Interviewer: What is the target?

Designer: It is thiamine-phosphate pyrophosphorylase from Reichenbachiella, an enzyme of vitamin B1 synthesis, or possibly one domain of it. The binder is a 63-residue minibinder.

Interviewer: The target sequence is: MKTIVITPEAQAKGEIETCNLLLQSNIERLHVRKPFASAESLKDYVEQLDSRYYSKISLHSHHELVDEMELGGKHFKSNQEVNAKSLASKSFHSFDEIENESTPLSYGFLSPIFESISKVCYAGEFDQMELKKWLRRFNRFPVYALGGMTADKTHVVRDMGFEGMALLGDLWSDSIVSKRIEKVASVLNA

The starting binder is: MGDEIDDFLDASGDEDAAERFRDARARNGGTMTSSQMEELIEALEEENPIVAAFLRDQLENPI

Predicted complex (target, then binder):
């Protein structure tokens, strides 16, 4: 299954080693998300990554660094207007949000698909049959599933018609680099 | 520039809040977690309410 990996807010033990190994693997992209980092701190982080794979990196903030460092793309929050000439991706939390997006994106995230935390943070749950019906109709750009993604959900996510899945919380809950790599390999091979 | 927080802080005219945010970020290696941001917001709410409200809005935008 096509796989995107998103970095955790707090730097995890072995995070850089994990990211460099994942960049060498068949993941589609690494999304570097450090929402409150300074531009300098984010640049220092990206400089620790293997520059051979910079075209596979998208930034969630300090988008000027994408152009400066020749990275792969810019990712936009649901409340941001897309203003990129390069590869652009965006987060969405409802069918209406994604349908109202007029910019030709490279792909989008739809979240949360599997609720793992409080319902207060997100308006309602997505119904799986409604998702399948909607994804059959929507064809303007690829849509990745985000929110509660684990390797055992690859078949359900594929059956609904998503392009792939974006890994975050479950992946980084493993503290051992080799276990993270095995988990991503399991999703990639599914 | 692509940094909404730093741009807002510069435009706010609230030098105390801007210094407190940037000092907190510097103490954490140039970044912050959502938990650290919440602690800062709570510390700012009484004396720097406009900046605190802006930061809370940034914190409450999910991925």
């Amino acid at each position: 299954m096509k796989t995107i990996v998103i970095t955790p807010e707090a730097q995890a033990k072995g995070e850089i080693e994990t990211c460099n190994l994942l960049l060498q693997s068949n993941i589609e992209r690494l999304h570097v998300r450090k929402p409150f980092a300074s531009a300098e701190s984010l640049k220092d982080y990206v400089e620790q990554l293997d520059s051979r794979y910079y075209s596979k990196i998208s930034l969630h903030s300090h988008h000027e660094l994408v152009d400066e460092m020749e990275l792969g793309g810019k990712h936009f929050k649901s409340n941001q207007e897309v203003n990129a000439k390069s590869l652009a991706s965006k987060s969405f939390h409802s069918f209406d949000e994604i349908e109202n997006e007029s910019t030709p994106l490279s792909y989008g995230f739809l979240s949360p698909i599997f609720e793992s935390i409080s319902k207060v943070c997100y308006a309602g749950e997505f119904d799986q049959m409604e998702l399948k019906k909607w994804l059959r109709r929507f064809n303007r750009f690829p849509v990745y599933a985000l929110g509660g993604m684990t390797a055992d959900k690859t078949h359900v996510v594929r059956d609904m018609g998503f392009e792939g899945m974006a890994l975050l919380g479950d992946l980084w809950s493993d503290s051992i680099v080799s276990k993270r790599i095995e988990k991503v390999a399991s999703v990639l091979n599914a | 520039m692509g940094d909404e927080i730093d741009d807002f802080l510069d435009a706010s005219g609230d030098e105390d809040a801007a210094e407190r945010f940037r000092d907190a970020r510097a103490r954490n290696g140039g970044t912050m977690t959502s938990s650290q941001m919440e602690e800062l917001i709570e510390a700012l709410e009484e004396e720097n309410p406009i900046v605190a409200a802006f930061l809370r809005d940034q914190l409450e935008n999910p991925i």

Where does it sit?

Designer: Mostly against loops. The binder's Ile5, Met37 and Leu59 rest on the target's Phe36, and its Ser34 hydrogen-bonds to Glu9. At the binder's ends, Asp3 meets the target's His62, and Ile63 lies against Arg33 and Leu146. Every structure and effect described here is computed, with outcomes based on how a prediction model rates the interface, and nothing is measured.

Interviewer: Each trial is compared with the baseline, the best design so far. What does G2A do?

Designer: It is predicted to be tolerated, with no real change. Gly2, in the binder's first helix, only grazes the target's His62 and Glu64, and alanine makes no lasting contact, so there seems little to lose. Glycine stays.

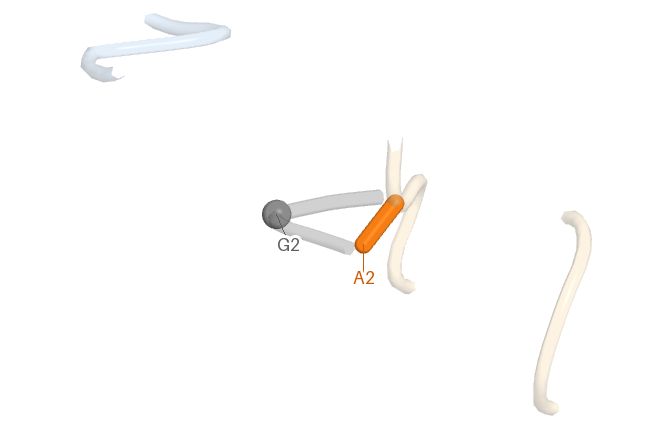
G2A, with no target residue near enough to draw; close-ups show the old side chain in gray, the new one in orange and target residues in blue. Each close-up shows one of several predicted models, with close polar atoms joined by dashes; only those that persist from model to model count as bonds in the text.

Interviewer: And T31F?

Designer: This mutation is predicted to improve binding. The binder's loop residue Thr31 touches the target's Ala37 and hydrogen-bonds to its backbone. Phenylalanine spreads across Gln11, Lys34, Ala37, Ser41 and Tyr45. Covering that broader surface probably outweighs the lost hydrogen bonds, including those from the binder's Gly29 and Gly30. The binder's Arg25 also gains a bond to the target's Phe36 backbone. T31F joins the baseline.

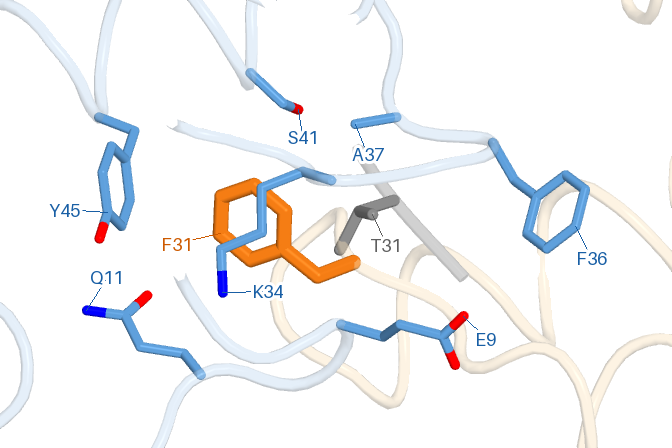
T31F with the target's Gln11, Lys34, Ala37, Ser41 and Tyr45.

Interviewer: What about P62L?

Designer: Predicted binding is essentially unchanged. Pro62, in the binder's tail, makes a backbone hydrogen bond to the target's His93. Leucine lies against Pro35 and Phe36 instead, while the binder's Ile63 loses its bond to Ser111. The new nonpolar contact may offset the losses. Proline is kept.

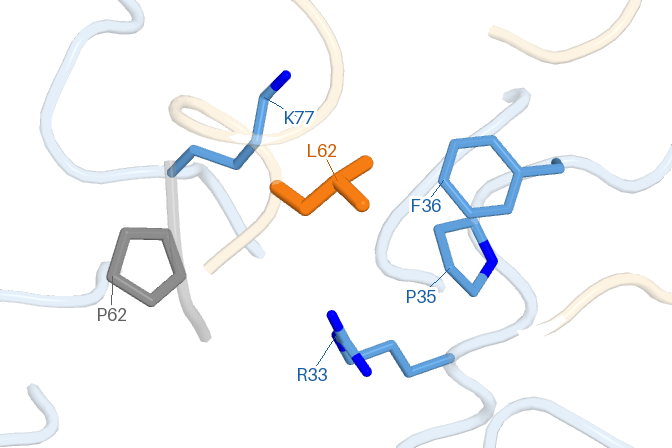
P62L with the target's Arg33, Pro35, Phe36 and Lys77.

Interviewer: How does F31R fare?

Designer: It is predicted to impair binding. Arginine hydrogen-bonds to the target's Gln11 and Ser41, but gives up the ring's contact with Tyr45 and brings a positive charge close to Lys34. Repulsion and poorer packing probably cost more than the bonds return, so Phe31 remains.

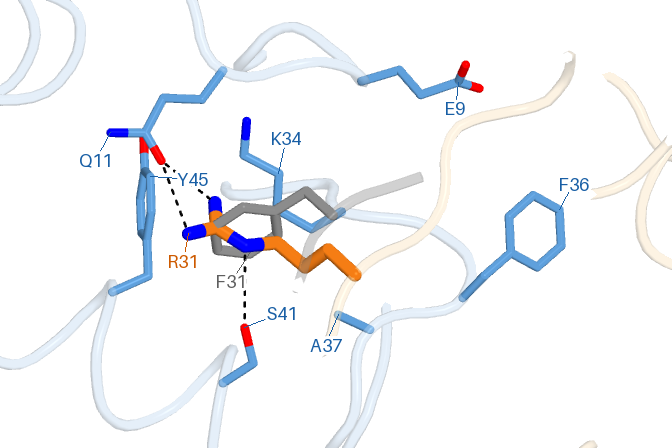
F31R with the target's Gln11, Lys34, Ser41 and Tyr45.

Interviewer: And P62R?

Designer: Arginine here is predicted to be tolerated, without any gain. It leans on the target's His93 in place of proline's backbone bond, perhaps an even trade, while the binder's Ile5 leaves Phe36. The baseline stands.

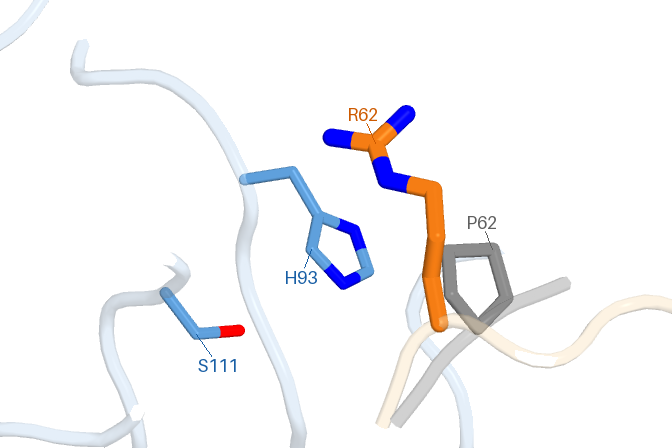
P62R with the target's His93 and Ser111.

Interviewer: What happens with R25F?

Designer: It is predicted to be severely damaging. Arg25, in the binder's second helix, donates a hydrogen bond to the backbone of the target's Phe36, which a phenyl ring cannot do. That may contribute, but the variant has no reliable modelled placement, so the cause is uncertain. Arginine stays.

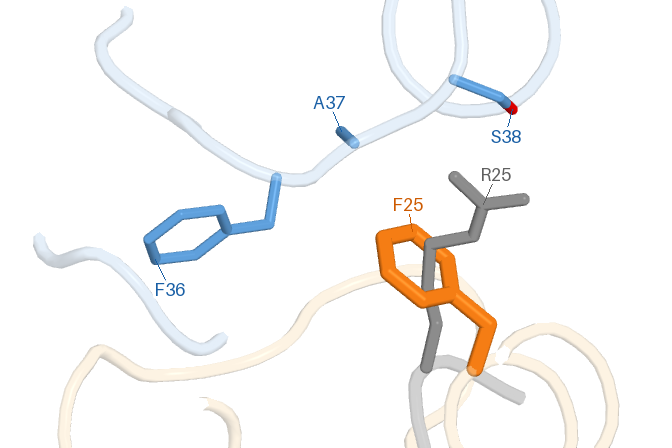
R25F with the target's Phe36, Ala37 and Ser38.

Interviewer: And Q58N?

Designer: The prediction is neutral. Gln58, in the binder's fourth helix, only brushes the target's Phe36 and Lys77, and the shorter asparagine still brushes Phe36. Neither amide seems to contribute much, and glutamine is retained.

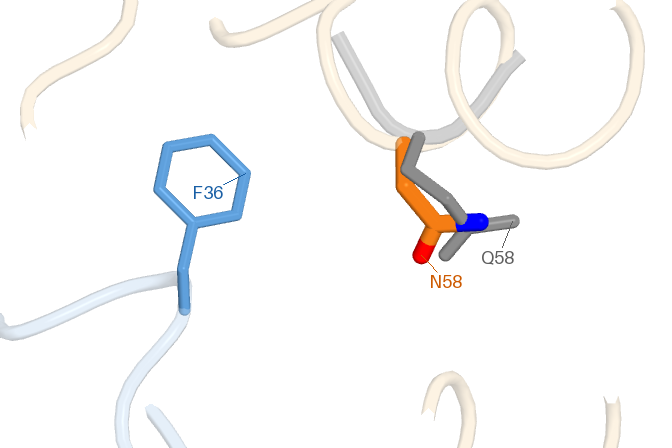
Q58N with the target's Phe36.

Interviewer: What about N61Q?

Designer: It is predicted to be tolerated, leaving binding about level. Asn61, in the binder's tail, rests against the target's Lys77 and Asn79 and hydrogen-bonds to the latter. Glutamine keeps the packing without the bond, suggesting that this bond matters little. It is not adopted.

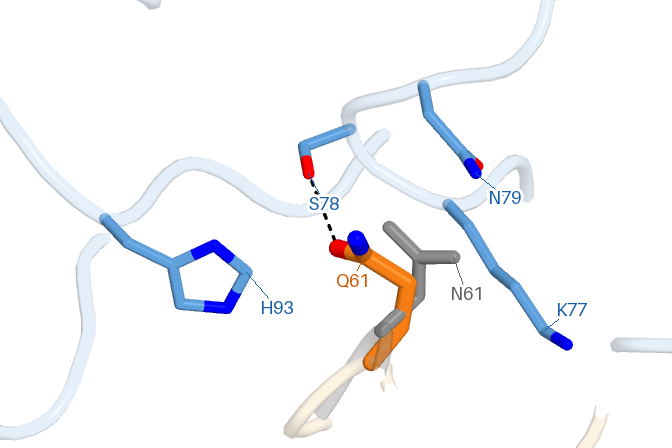
N61Q with the target's Lys77, Ser78, Asn79 and His93.

Interviewer: How about F21Y?

Designer: Tyrosine is predicted to be advantageous. Phe21, in the binder's second helix, lies against the target's Phe36. The added hydroxyl hydrogen-bonds to that residue's backbone, while the binder's Arg25 loses its own bond there. In the binder's tail, Glu60 gains a salt bridge with the target's Arg33 and contact with Lys77, and Pro62 reaches Pro112. The benefit may come from the hydroxyl, the resettled tail or both. F21Y is carried forward alongside T31F.

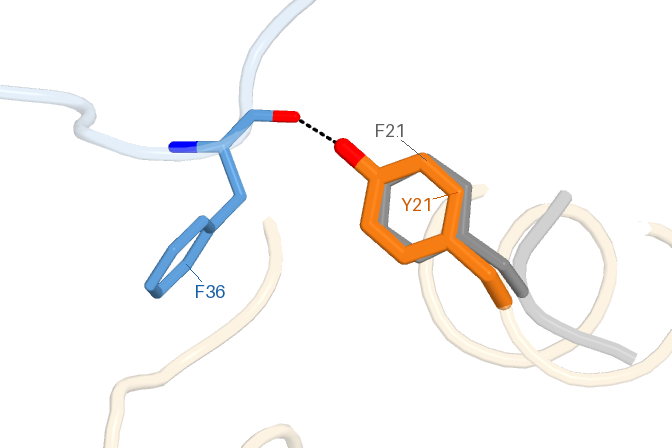
F21Y with the target's Phe36.

Interviewer: What does P62S do?

Designer: It is predicted to impair binding sharply. On this baseline, proline bonds to the target's His93 and sits against His93, Pro112 and Tyr122. Serine moves to Arg33 and Phe36, and the binder loses both the Glu60 salt bridge and Ile63's bond to His93. Proline's rigid ring may hold this tail arrangement together. Leucine and arginine are tolerated on the earlier baseline, but they are larger than serine and have no Glu60 bridge to disturb. Proline stays.

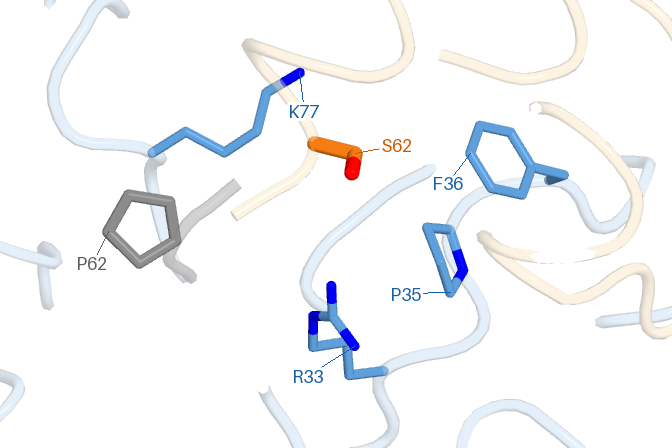
P62S with the target's Arg33, Pro35, Phe36 and Lys77.

Interviewer: And M1N?

Designer: The mutation is predicted to improve binding. Met1, at the binder's N-terminus, hardly reaches the target's Glu64, whereas asparagine settles against His62. The binder's Gly2 now makes a backbone-to-backbone hydrogen bond with Ala37, and Asp3 touches Ser38 and bonds to the Ala39 backbone. Asparagine often caps the start of a helix, so it may help seat this one. M1N enters the baseline.

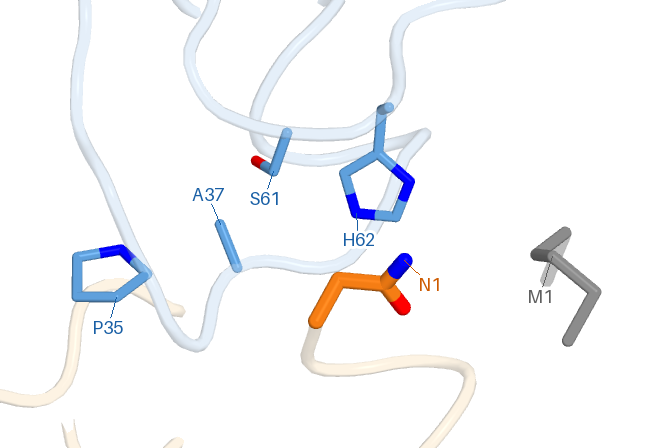
M1N with the target's Pro35, Ala37, Ser61 and His62.

Interviewer: What about I63W?

Designer: A large loss of binding is predicted. The binder's terminal Ile63 fits against the target's Arg33 and Leu146, with backbone bonds to His93 and Ser111. Tryptophan also reaches Ile6, His60 and Leu168, but its backbone bonds switch to Ser78 and Tyr122, and the binder's Glu60 loses its salt bridge. The bulky ring seems to win extra contact by displacing the tail. Isoleucine is kept.

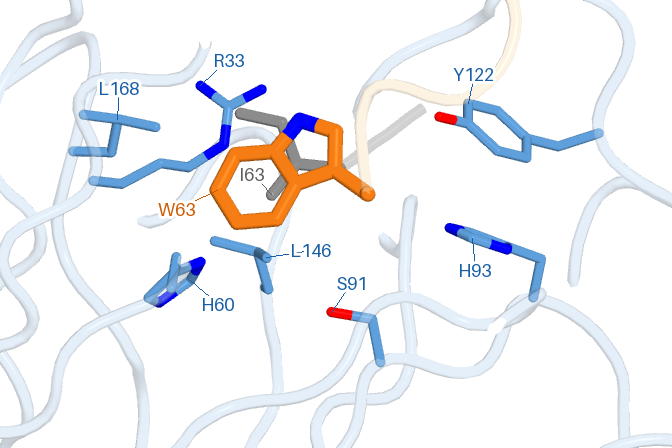
I63W with the target's Arg33, His60, His93, Tyr122, Leu146 and Leu168.

Interviewer: And D3S?

Designer: Serine is predicted to be highly damaging. Asp3, in the binder's first helix, contacts the target's Ser38 and His62 and bonds to the Ala39 backbone, while serine just skims His62. The binder's Asn1 and Gly2 lose their contacts too, and the Glu60 bridge disappears. A carboxylate is a good acceptor for a backbone NH, and this one probably anchors the whole N-terminus. Asp3 remains.

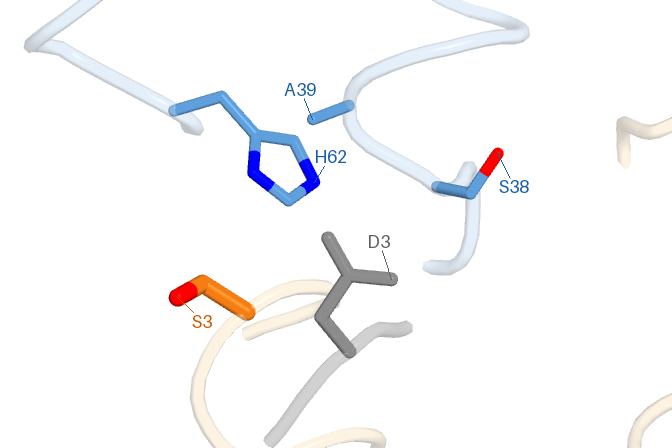
D3S with the target's Ser38, Ala39 and His62.

Interviewer: How does N1A fare?

Designer: It is predicted to impair binding greatly. Alanine gives up the target's His62 and only grazes Pro35 and Ser61. The binder's Gly2 loses its bond to Ala37, and Asp3 comes off Ser38. Since methionine also does worse than asparagine, the small polar amide looks more important than size alone. Asn1 stays.

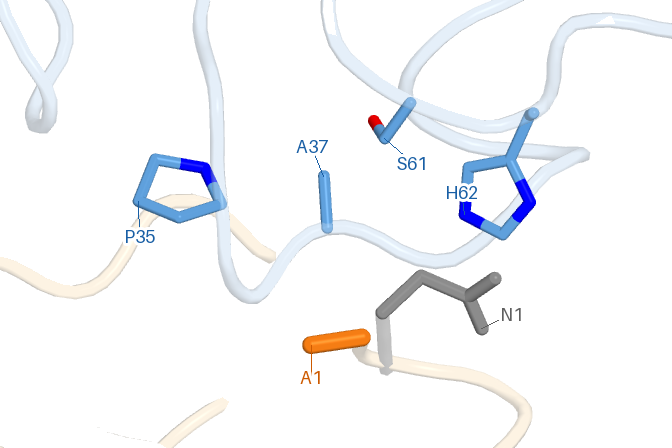
N1A with the target's Pro35, Ala37, Ser61 and His62.

Interviewer: What does P62S do with Asn1 in place?

Designer: Again it is predicted to be very damaging. Serine leaves the target's His93 and Pro112 for Pro35 and Phe36, and the binder's Glu60 parts from Arg33 and Lys77. New hydrogen bonds from the binder's Asn61 evidently do not compensate. The baseline keeps proline.

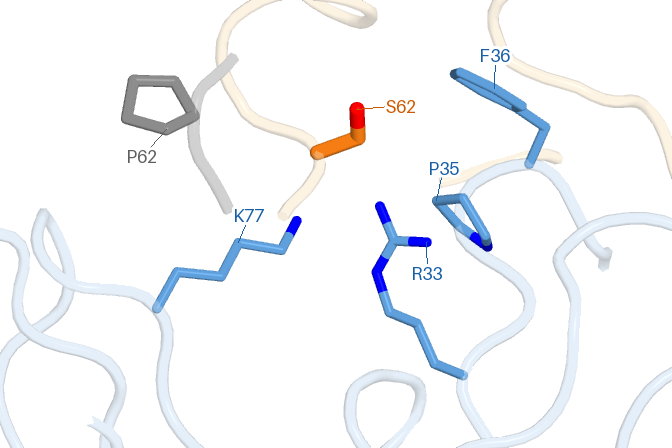
P62S with the target's Arg33, Pro35, Phe36 and Lys77.

Interviewer: And E60S?

Designer: This is predicted to impair binding. Glu60, in the binder's tail, pairs with the target's Arg33 and lies against Lys77. Short, uncharged serine holds on to neither, and the binder's Pro62 slips off Pro112. That supports a role for an acid beside these basic residues, though the drop is smaller than with P62S, suggesting that proline does more than preserve the bridge. Glutamate is retained.

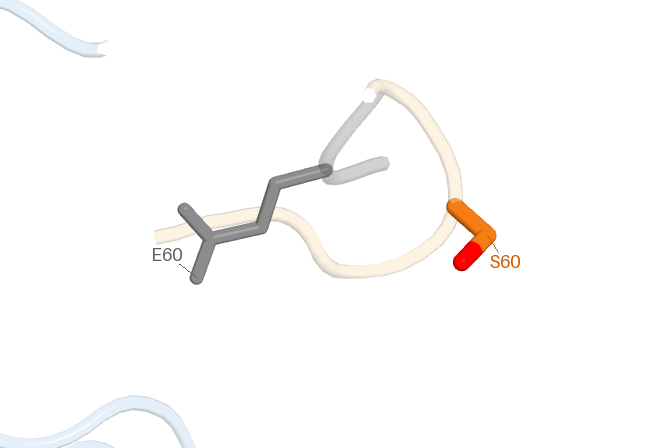
E60S, with no target residue near enough to draw.

Interviewer: What about F31K?

Designer: Lysine is predicted to be severely damaging. It removes the ring that covers the target's Lys34, Ala37, Ser41 and Tyr45. As with arginine, a positive charge near Lys34 is a plausible problem, but the modelled pose is too uncertain to show it. Phe31 stays.

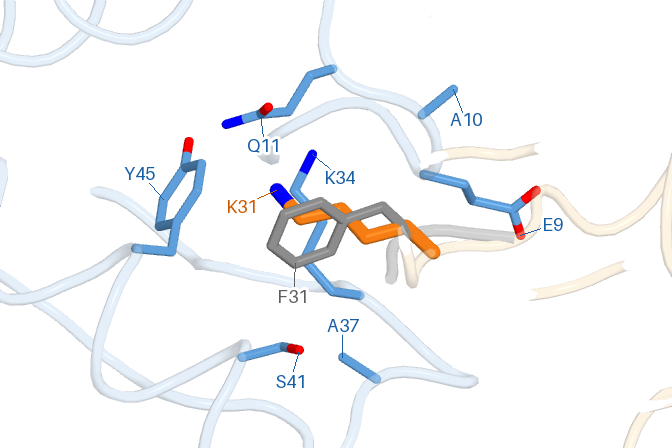
F31K with the target's Lys34, Ala37, Ser41 and Tyr45.

Interviewer: Which design comes out best?

Designer: The one carrying T31F, F21Y and M1N. It is predicted to bind far better than the start, with a confidently modelled interface.

Its sequence is: NGDEIDDFLDASGDEDAAERYRDARARNGGFMTSSQMEELIEALEEENPIVAAFLRDQLENPI

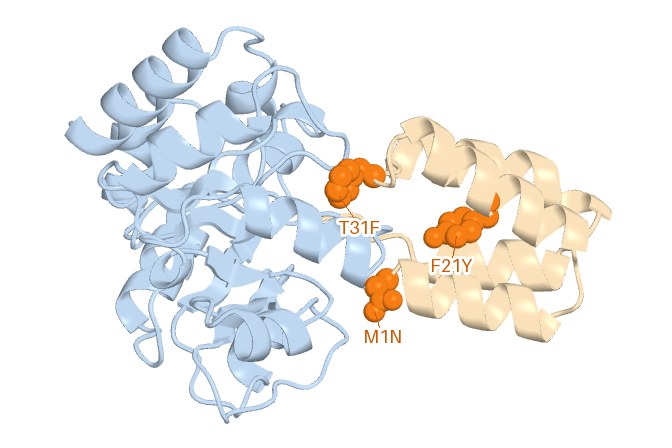
The final complex, with the target in pale blue, the binder in pale orange and the side chains that differ from the start as orange spheres.

Interviewer: So what does this target want from a binder?

Designer: The predictions favor an aromatic ring at binder position 31, over the target's Lys34, Ala37, Ser41 and Tyr45. Next to it, the binder's Ile5, Met32 and Met37 give the target's Phe36 nonpolar company, and Ser34 bonds to Glu9, though no trial tests those positions. Tyrosine is preferred at binder position 21 and arginine over phenylalanine at 25, although neither keeps a steady contact in the final model.

At the binder's N-terminus, they favor the short polar pair Asn1 and Asp3, near the target's His62 and its loop from Ala37 to Ala39. In the binder's tail, they favor acidic Glu60 facing Arg33, rigid Pro62 against His93 and Pro112, and moderately sized, nonpolar Ile63 against Leu146. The conservative swaps at binder positions 2, 58 and 61 matter little on the baselines where they are tried.

The predictions argue against a positive charge at binder position 31, alanine at 1, serine at 3, 60 or 62, and tryptophan at 63, where added contact comes at the expense of the tail's placement.